# Mutations in a minibinder against a Streptomyces carboxylesterase

The binder covers a largely nonpolar surface of pimeloyl-ACP methyl ester carboxylesterase from Streptomyces, formed by the N-terminal helix, the strand after it, a central helix and the C-terminal helices. All structures and outcomes here reflect how a predictive model sees the interface, and none is measured.

Target sequence: MVRCIAETLDAHGVPEAVVVGHSLGGLVAVEYARAYPDRVRAAVNLDGFWWRREYPGAEQVTEGLLASVGAVAPAGYIEQQITNSARFGVPADRAEAAARAAARPLSDGTWQTLPERAAALEIVDELHRLGAPGVTAWLDGVDRPLLMVQAARRLPPAPGMEWFDEFSARFAREVSDELAVVSRTRPTISVERIDATHPMILETPEAVARLVAGFVRALPD

Starting binder, 67 residues: MYKLSDGSEVEVIDIDDVDWEDPKVKYVKPFLKSLKELLKDDNIRILPVVDEKKGKIVYILNLIKEK

Computed backbone of the complex, before any changes:
């Protein structure tokens, strides 16, 4: 994943950049800063965190991911995504655009979700590799300026999903605790919490833009 | 369009040339437009990167600060 960023910037003739990513893209932005420090002016991670493989409760979450990645979604996929996204306060037109970006229509009216299964499995493996050190150790190897933005809210769980909410809350608290340590001990790493849920770039895009712009403007020349 | 070593196909688009009706970028329009407005006086180019095969996984914001 990270080499793809370097190849893209090389192909486009961009020797150095500030790299910004959300969720998986945020993890990749930070890892790019670790692997290619001479190509990275700074990196911004918008709520991209992953757990170590042995993290309590992670086996059930991983099993669910492996069962669902690359699945074909039913014909009602777009409407379902609009309904689900309304729980996050995301307007219907934005939710529809996000849903269409995340899947390819098939000739029978169903939807091939993206990434497809082979690529999705590789991503899950990489996420566990990136999460293995924990947040503090993961960031210890990065000497470029970073902005780490964590979502401050979660939605109430759907019925029957209380176990996943408990897992998510515990992990979010541990991430928050580790980021607090990082903020106190690493002067080049800025940490912010934003009043939004995980899909913050969809939910509160203007507030996210203000955080990113403020960080970029504060970078030394 | 660039074809990468892992078979990925990516598109790098200057924010000023983006087709905002393309679903791959439409969903981040409010974010990108806000970012452009906030940075308009800082001589910074904003380059969304669109990965054609990964869908919603988007390494989309390459902020280039001109020297």
């Amino acid at each position: 994943m990270v080499r793809c960023i370097a190849e893209t910037l090389d192909a486009h003739g961009v020797p150095e950049a500030v790299v910004v990513g959300h969720s998986l893209g945020g993890l990749v932005a930070v890892e790019y800063a670790r692997a290619y420090p001479d190509r990275v002016r700074a990196a911004v991670n918008l709520d991209g965190f992953w757990w170590r493989r042995e993290y309590p409760g992670a086996e059930q979450v991983t099993e669910g991911l492996l069962a669902s990645v690359g699945a074909v979604a039913p014909a009602g996929y777009i409407e379902q995504q609009i309904t689900n996204s309304a729980r996050f306060g995301v307007p219907a037109d934005r939710a529809e655009a996000a849903a269409r970006a995340a899947a390819r229509p098939l000739s029978d009216g169903t939807w091939q979700t993206l990434p497809e299964r082979a690529a999705a499995l590789e991503i899950v493996d990489e996420l566990h590799r990136l999460g293995a050190p924990g947040v503090t150790a993961w960031l210890d190897g990065v000497d470029r300026p970073l902005l780490m933005v964590q979502a401050a809210r979660r939605l109430p769980p759907a019925p029957g999903m209380e176990w996943f909410d408990e897992f998510s809350a515990r992990f979010a608290r541990e991430v928050s605790d580790e980021l607090a340590v990082v903020s106190r001990t690493r002067p080049t790493i800025s940490v912010e919490r934003i009043d939004a849920t995980h899909p913050m770039i969809l939910e509160t895009p203007e507030a996210v833009a203000r955080l990113v712009a403020g960080f970029v403007r504060a970078l030394p020349d | 369009m660039y074809k990468l070593s892992d078979g990925s196909e990516v598109e790098v688009i200057d924010i000023d040339d983006v087709d905002w009706e393309d679903p791959k970028v439409k969903y981040v329009k409010p974010f990108l437009k806000s970012l452009k407005e906030l940075l308009k006086d800082d001589n910074i180019r904003i380059l969304p990167v669109v990965d054609e095969k990964k869908g919603k996984i988007v390494y989309i914001l390459n902020l280039i600060k001109e020297k």

Target residues are marked as such, and all others belong to the binder. The starting design is the first running best, and mutations carry forward only where stated.

## Phe31Asn/Tyr59His

Phe31Asn/Tyr59His is predicted to impair binding severely, and no reliable pose emerges. Phe31, in the binder's helix, lies against target Ile201, Pro205, Val208, Ala209 and Val212, whereas Tyr59 only grazes target Ile5. A small polar asparagine probably suits that hydrophobic patch poorly, although the two mutations are not separated.

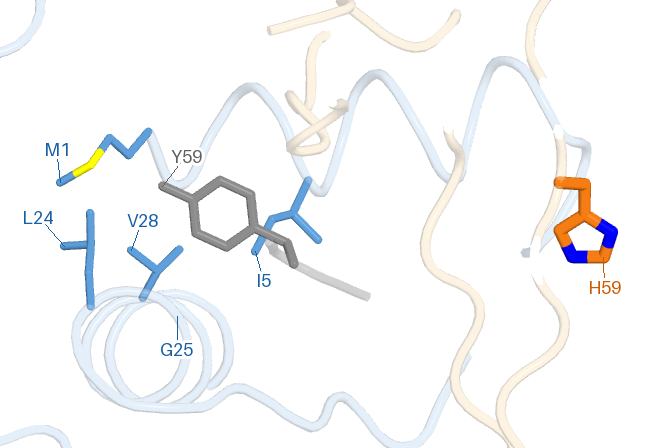
Tyr59His overlaid on the earlier pose, with the old side chain gray, the new one orange, and target Ile5, Leu24 and Val28 among the blue residues. The close-ups each come from a single predicted structure, whose polar contacts are dashed; the text goes by what most predictions agree on, which may be fewer bonds.

## Pro23Glu/Asp42Ser

Pro23Glu/Asp42Ser is level with the running best by the score. Loop position 23 keeps its contact with target Arg100, while Ser42 gives up the aspartate's salt bridge to target Arg217. That bridge seems dispensable, unless the glutamate compensates.

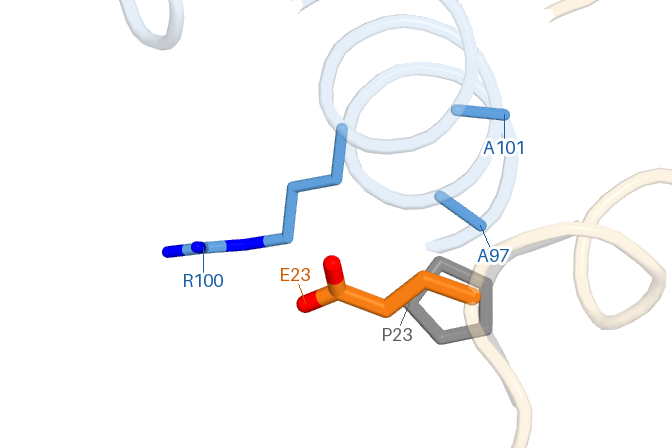
Pro23Glu beside target Ala97, Arg100 and Ala101.

## Val10Ser/Leu39Ile/Leu61Ile

Val10Ser/Leu39Ile/Leu61Ile underperforms in silico. Ser10 scarcely reaches target Thr8, which valine covered, and Ile39 trades target Arg217 for Val216. In the fourth strand, Ile61 loses leucine's backbone hydrogen bond to target Val20, and elsewhere the bond from Tyr2 to target His12 disappears. Looser strand pairing may contribute, but no mutation is isolated.

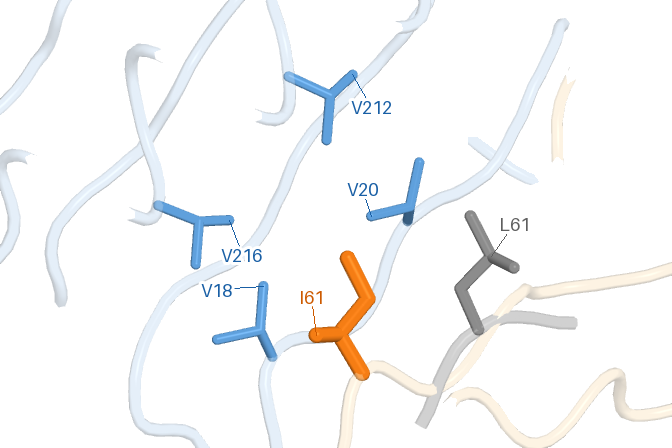
Leu61Ile near target Val18 and Val20, with the old binder overlaid on the new pose.

## Leu4Tyr/Tyr27Phe/Lys67Arg

Predicted binding is about unchanged with Leu4Tyr/Tyr27Phe/Lys67Arg. In the first strand, Tyr4 adds hydrogen bonds to target Cys4 and Thr8, perhaps offset by lost bonds from Tyr2 and Ser5 to target His12 and Glu7. Phe27 retains tyrosine's packing, suggesting that the hydroxyl is unnecessary. Position 67 has no stable contact either way.

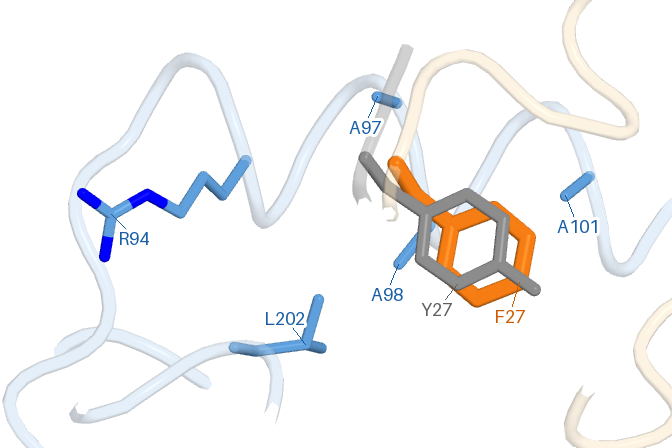
Tyr27Phe with target Ala97, Ala98, Ala101 and Leu202.

## Val12Ile/Phe31Met

Val12Ile/Phe31Met roughly matches the running best in silico. In the second strand, Ile12 keeps target His12 and also reaches target Thr8. Met31 holds only target Pro205 and Val208 from the patch that phenylalanine covered. A flexible nonpolar chain appears tolerable there, at least alongside Ile12.

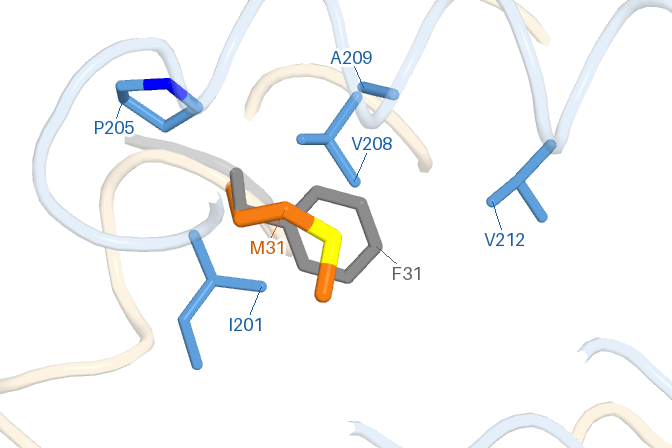
Phe31Met among target Ile201, Pro205, Val208, Ala209 and Val212.

## Val28Thr/Pro30Glu/Leu47Tyr

By the score, Val28Thr/Pro30Glu/Leu47Tyr makes little difference. At the start of the helix, Glu30 replaces proline's packing against target Arg94 with a salt bridge, but the like charge of nearby target Asp93 may cancel any benefit. Tyr47 settles against target His12, Thr28 loses a marginal contact with target Ile201, and Val10 leaves target Thr8.

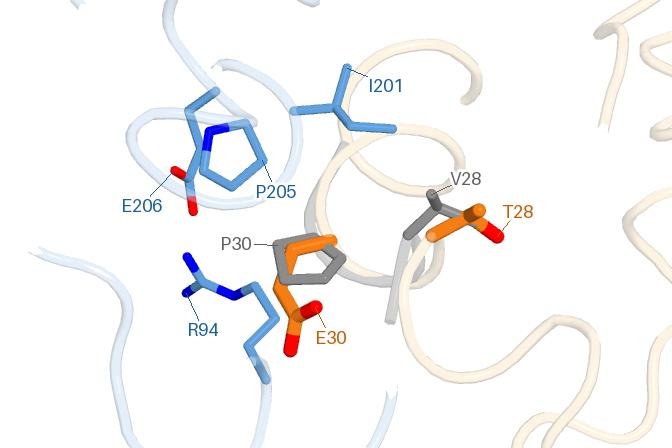
Pro30Glu and Val28Thr near target Arg94, Ile201 and Pro205.

## Tyr27Leu/Lys54Trp/Leu61Trp

Tyr27Leu/Lys54Trp/Leu61Trp is inferior by the score. Leu27 keeps target Ala97 and Ala98 but no longer spans to target Ala101 and Leu202. Trp61 preserves the pairing with target Val20, and Trp54 turns a lightly engaged loop position into one that meets target Leu24, Ala119, Glu122 and Ile123. Losing the ring at 27, along with contacts from Tyr2, Val10 and Pro30, may outweigh these additions.

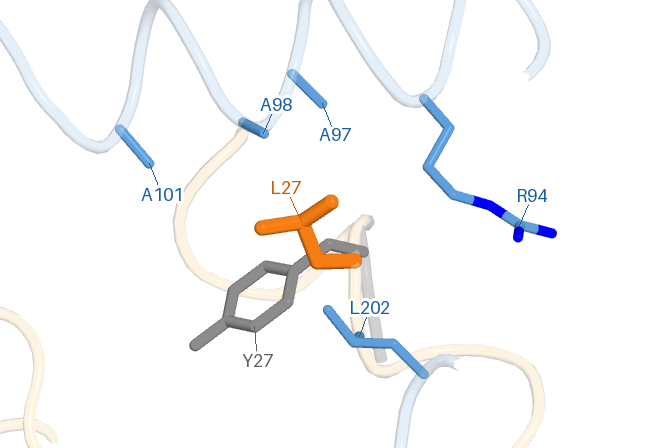
Tyr27Leu beside target Ala97, Ala98, Ala101 and Leu202.

## Lys26Tyr/Phe31Tyr

Lys26Tyr/Phe31Tyr underperforms greatly in silico, and the binder cannot be placed with confidence. Tyr31 would bring a hydroxyl into the nonpolar patch around target Val208, where burial could be costly. Replacing Lys26, a loop residue resting on target Ala97, may also matter.

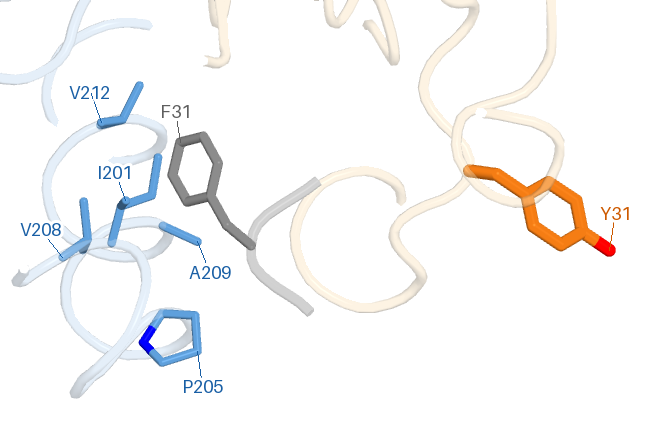
Phe31Tyr overlaid on the earlier pose, near target Ile201, Val208 and Val212.

## Leu4Tyr/Lys26Gln

Leu4Tyr/Lys26Gln is predicted to leave binding much as it is. Tyr4 again hydrogen-bonds to target Cys4 and Thr8 while Tyr2 and Ser5 lose their bonds, apparently an even exchange. Gln26 still meets target Ala97, so the lysine's charge looks unimportant.

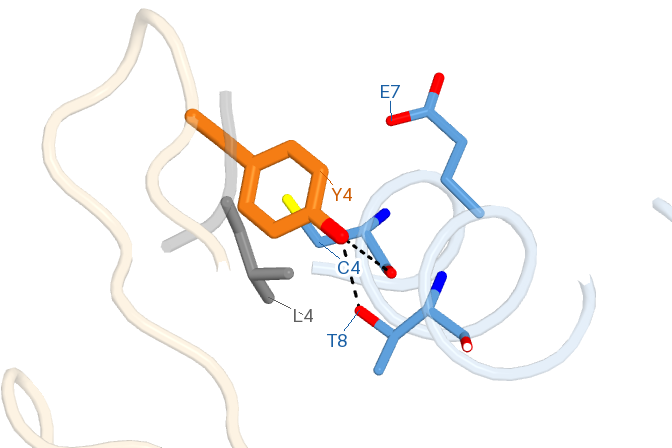
Leu4Tyr with target Cys4, Glu7 and Thr8.

## Phe31Pro/Lys56Arg

The Phe31Pro/Lys56Arg design is far inferior by the score and has no dependable pose. Proline removes the ring from the patch around target Val208 and may distort the binder's helix. This seems a likelier cause than the conservative change at Lys56, which contacted target Ala102, but neither is tested alone.

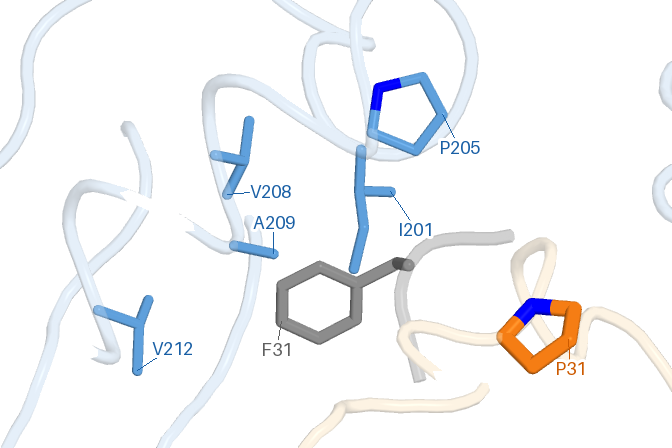
Phe31Pro superposed on the earlier pose, beside target Ile201, Pro205 and Val208.

## Tyr27His/Pro30Ile

Tyr27His/Pro30Ile is predicted to improve binding and becomes the running best. The histidine ring preserves the loop's contacts with target Ala97, Ala98, Ala101 and Leu202. Ile30 keeps target Arg94 and Pro205 and extends to target Glu206.

The pose shifts, bringing Leu39 onto target Val216, and Ile57 and Val58 onto target Ile5. Pro23, Phe31 and Ser34 release target Arg100, Val212 and Glu206, respectively. The new nonpolar packing may explain the gain, which belongs to the pair of mutations.

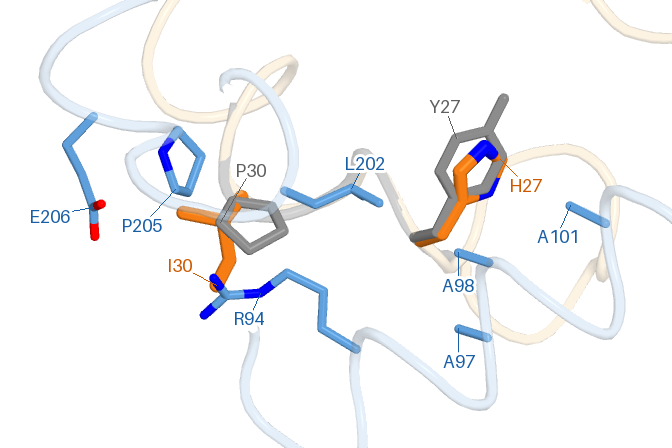
Tyr27His and Pro30Ile with target Arg94, Ala98, Leu202, Pro205 and Glu206.

## Ser34Gln/Lys53Leu

A large impairment of binding is predicted for Ser34Gln/Lys53Leu. In the helix, Gln34 presses against target Glu206 and Ala209, which serine only skimmed, while Leu53 loses the loop's backbone hydrogen bond to target Glu116. The binder moves, separating His27 from target Ala101, Ile57 from target Ile5, and Val10 from target Thr8. Either added bulk at 34 or the released loop could be responsible.

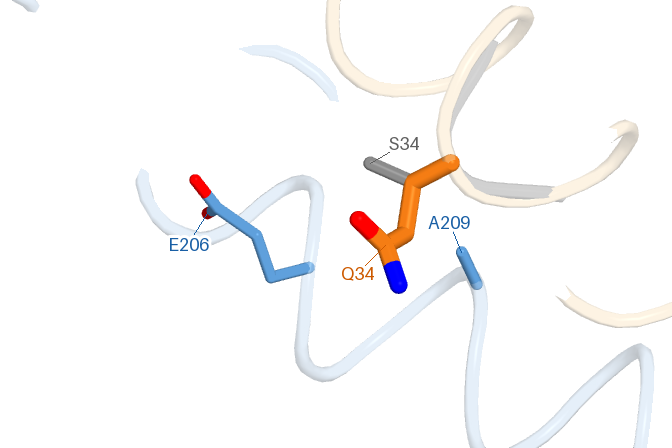
Ser34Gln facing target Glu206 and Ala209.

## Ile30Met/Leu35Lys/Val58Ile

In silico, Ile30Met/Leu35Lys/Val58Ile underperforms by a wide margin, leaving the pose uncertain. Leu35 sits on the helix face that meets target Val212 and Ala213, where lysine would probably bury a charge. The mutations at 30 and 58 preserve nonpolar character, though their share of the effect is unknown.

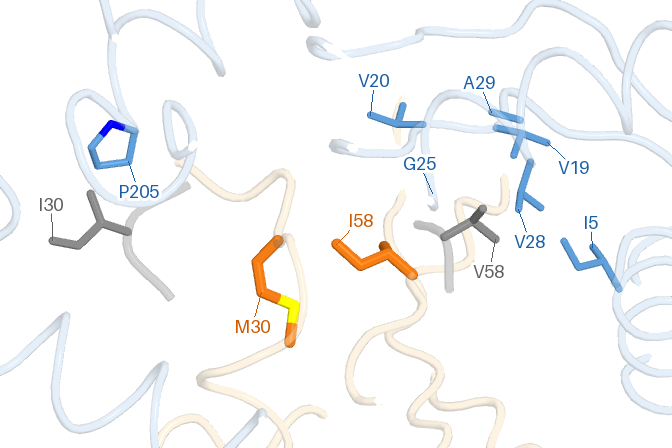
Val58Ile and Ile30Met overlaid on the earlier pose, with target Ile5, Val19, Val28 and Pro205.

## Glu52Gln/Val58Ile/Leu63Lys

Glu52Gln/Val58Ile/Leu63Lys outperforms the running best in silico and replaces it. In the fourth strand, Ile58 keeps target Ile5, Gly25 and Val28 but drops target Val19, and Lys63 gives up leucine's contacts with target Val18 and Arg41. Position 52 still only brushes target Leu114. Tyr59 gains target Ile201 as Ile57 leaves target Ile5. These contacts do not readily explain the improvement.

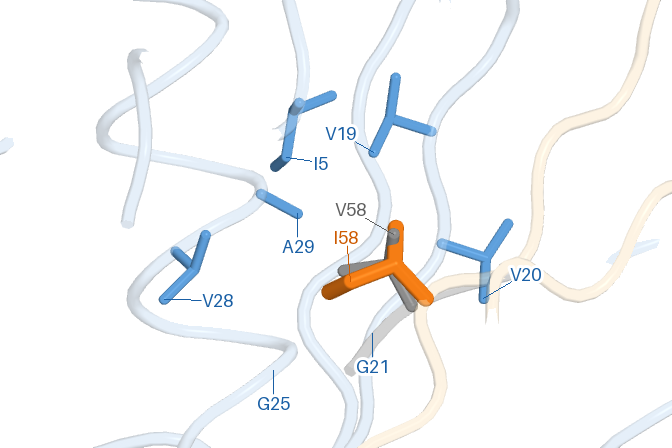
Val58Ile among target Ile5, Val19, Gly25 and Val28.

## Phe31Ile/Leu61Met/Asn62Phe

Phe31Ile/Leu61Met/Asn62Phe is predicted to impair binding. Ile31 touches the same residues as phenylalanine, but His27, Val28 and Leu35 lose target Leu202, Ile201 and Ala213, respectively. The strand pairing also slips, with backbone bonds to target Val20 and Val18 passing from positions 59 and 61 to 60 and 62. The altered register or a β-branched residue in the helix may be the cost.

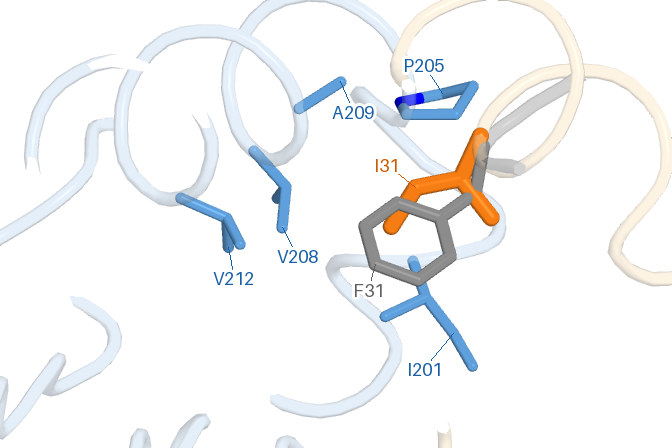
Phe31Ile beside target Ile201, Pro205, Val208 and Ala209.

## Leu38Phe/Lys53Arg

Leu38Phe/Lys53Arg is comparable to the running best by the score. Late in the helix, Phe38 covers target Ala209 and Arg210 as leucine did, without the backbone hydrogen bond to target Arg217. The larger ring finds no new partner, and Arg53 stays peripheral.

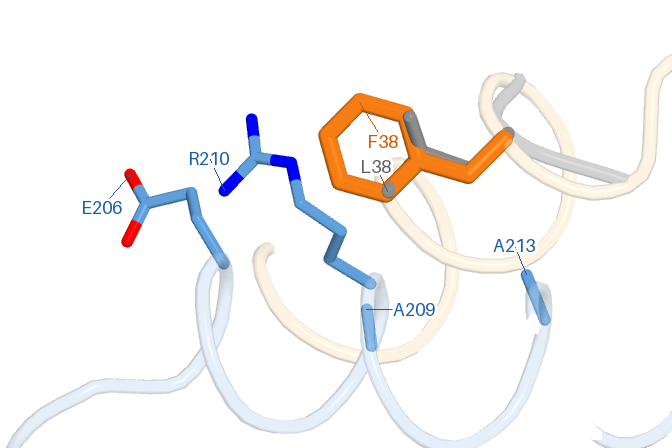
Leu38Phe near target Ala209, Arg210 and Ala213.

## Leu39Phe/Ile58Leu/Tyr59Ala

With Leu39Phe/Ile58Leu/Tyr59Ala, the design is inferior by the score. Ala59 keeps its backbone bond but loses tyrosine's packing against target Val20 and Ile201. Leu58 moves from target Ile5, Gly25 and Val28 to target His22 and Ile201, while Phe39 retains leucine's partners. The shifted pose also detaches Tyr2 from target Ala11 and His12, so reduced contact with the target's N-terminal helix is a plausible cause.

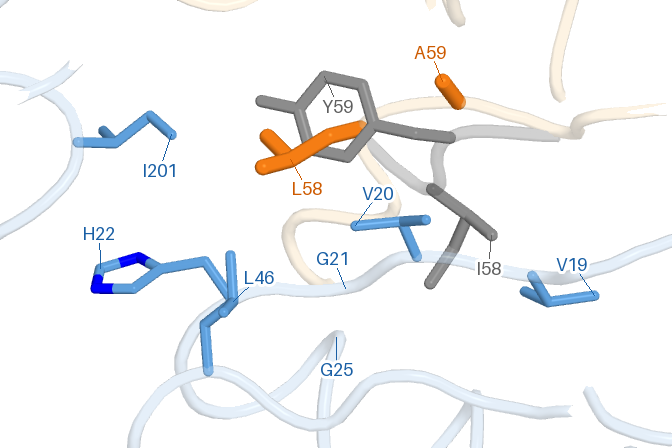
Ile58Leu and Tyr59Ala with target Val20, His22, Gly25 and Ile201.

## Leu38Val/Lys40Met

No appreciable change in binding is predicted for Leu38Val/Lys40Met. Val38 exchanges target Ala209 for Ala213 and keeps the backbone bond to target Arg217. Met40 removes a positive charge beside that arginine but also most of lysine's packing against it, and the effects may balance.

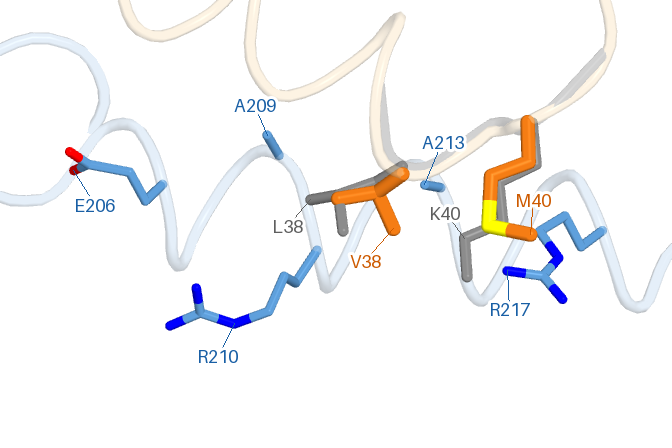
Leu38Val and Lys40Met beside target Arg210, Ala213 and Arg217.

## The final design and what the predictions favor

The best design carries Tyr27His/Pro30Ile/Glu52Gln/Val58Ile/Leu63Lys. It is far superior to the start by the score, and its interface is predicted with confidence.

Final sequence: MYKLSDGSEVEVIDIDDVDWEDPKVKHVKIFLKSLKELLKDDNIRILPVVDQKKGKIIYILNKIKEK

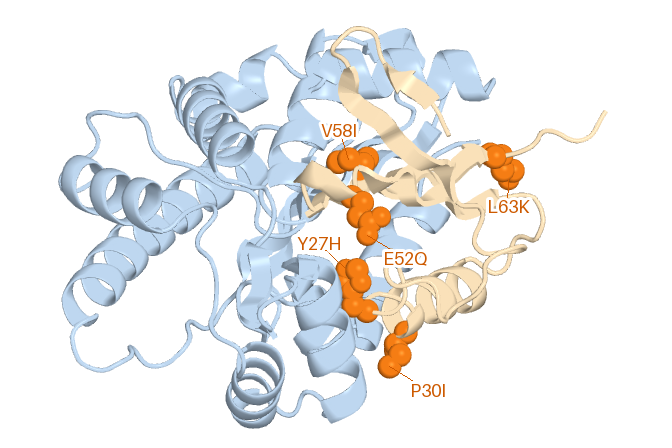
The final complex, with the target pale blue, the binder pale orange, and side chains that differ from the start as orange spheres.

The predictions favor a nonpolar helix face, made of Ile30, Phe31, Leu35 and Leu39, against the target's C-terminal helices. Position 31 accommodates phenylalanine or methionine, and position 38 accepts hydrophobic side chains of varied size. A ring at 27, whether histidine, tyrosine or phenylalanine, spans target Ala97, Ala98, Ala101 and Leu202.

They also favor a fourth strand paired through positions 59 and 61 with target Val20 and Val18, with substantial hydrophobic side chains at 58 to 60. Tyr2, Leu4, Ser5 and Val10 cover the target's N-terminal helix through packing and hydrogen bonds. New polar contacts at 4 and 30 bring no net predicted gain.

Because the mutations come in groups, the cautions are inferences. The predictions disfavor polar residues or proline at 31, a charge at 35, loss of the ring at 27 or 59, glutamine at 34 combined with leucine at 53, and replacements around 61 that loosen or displace the strand pairing.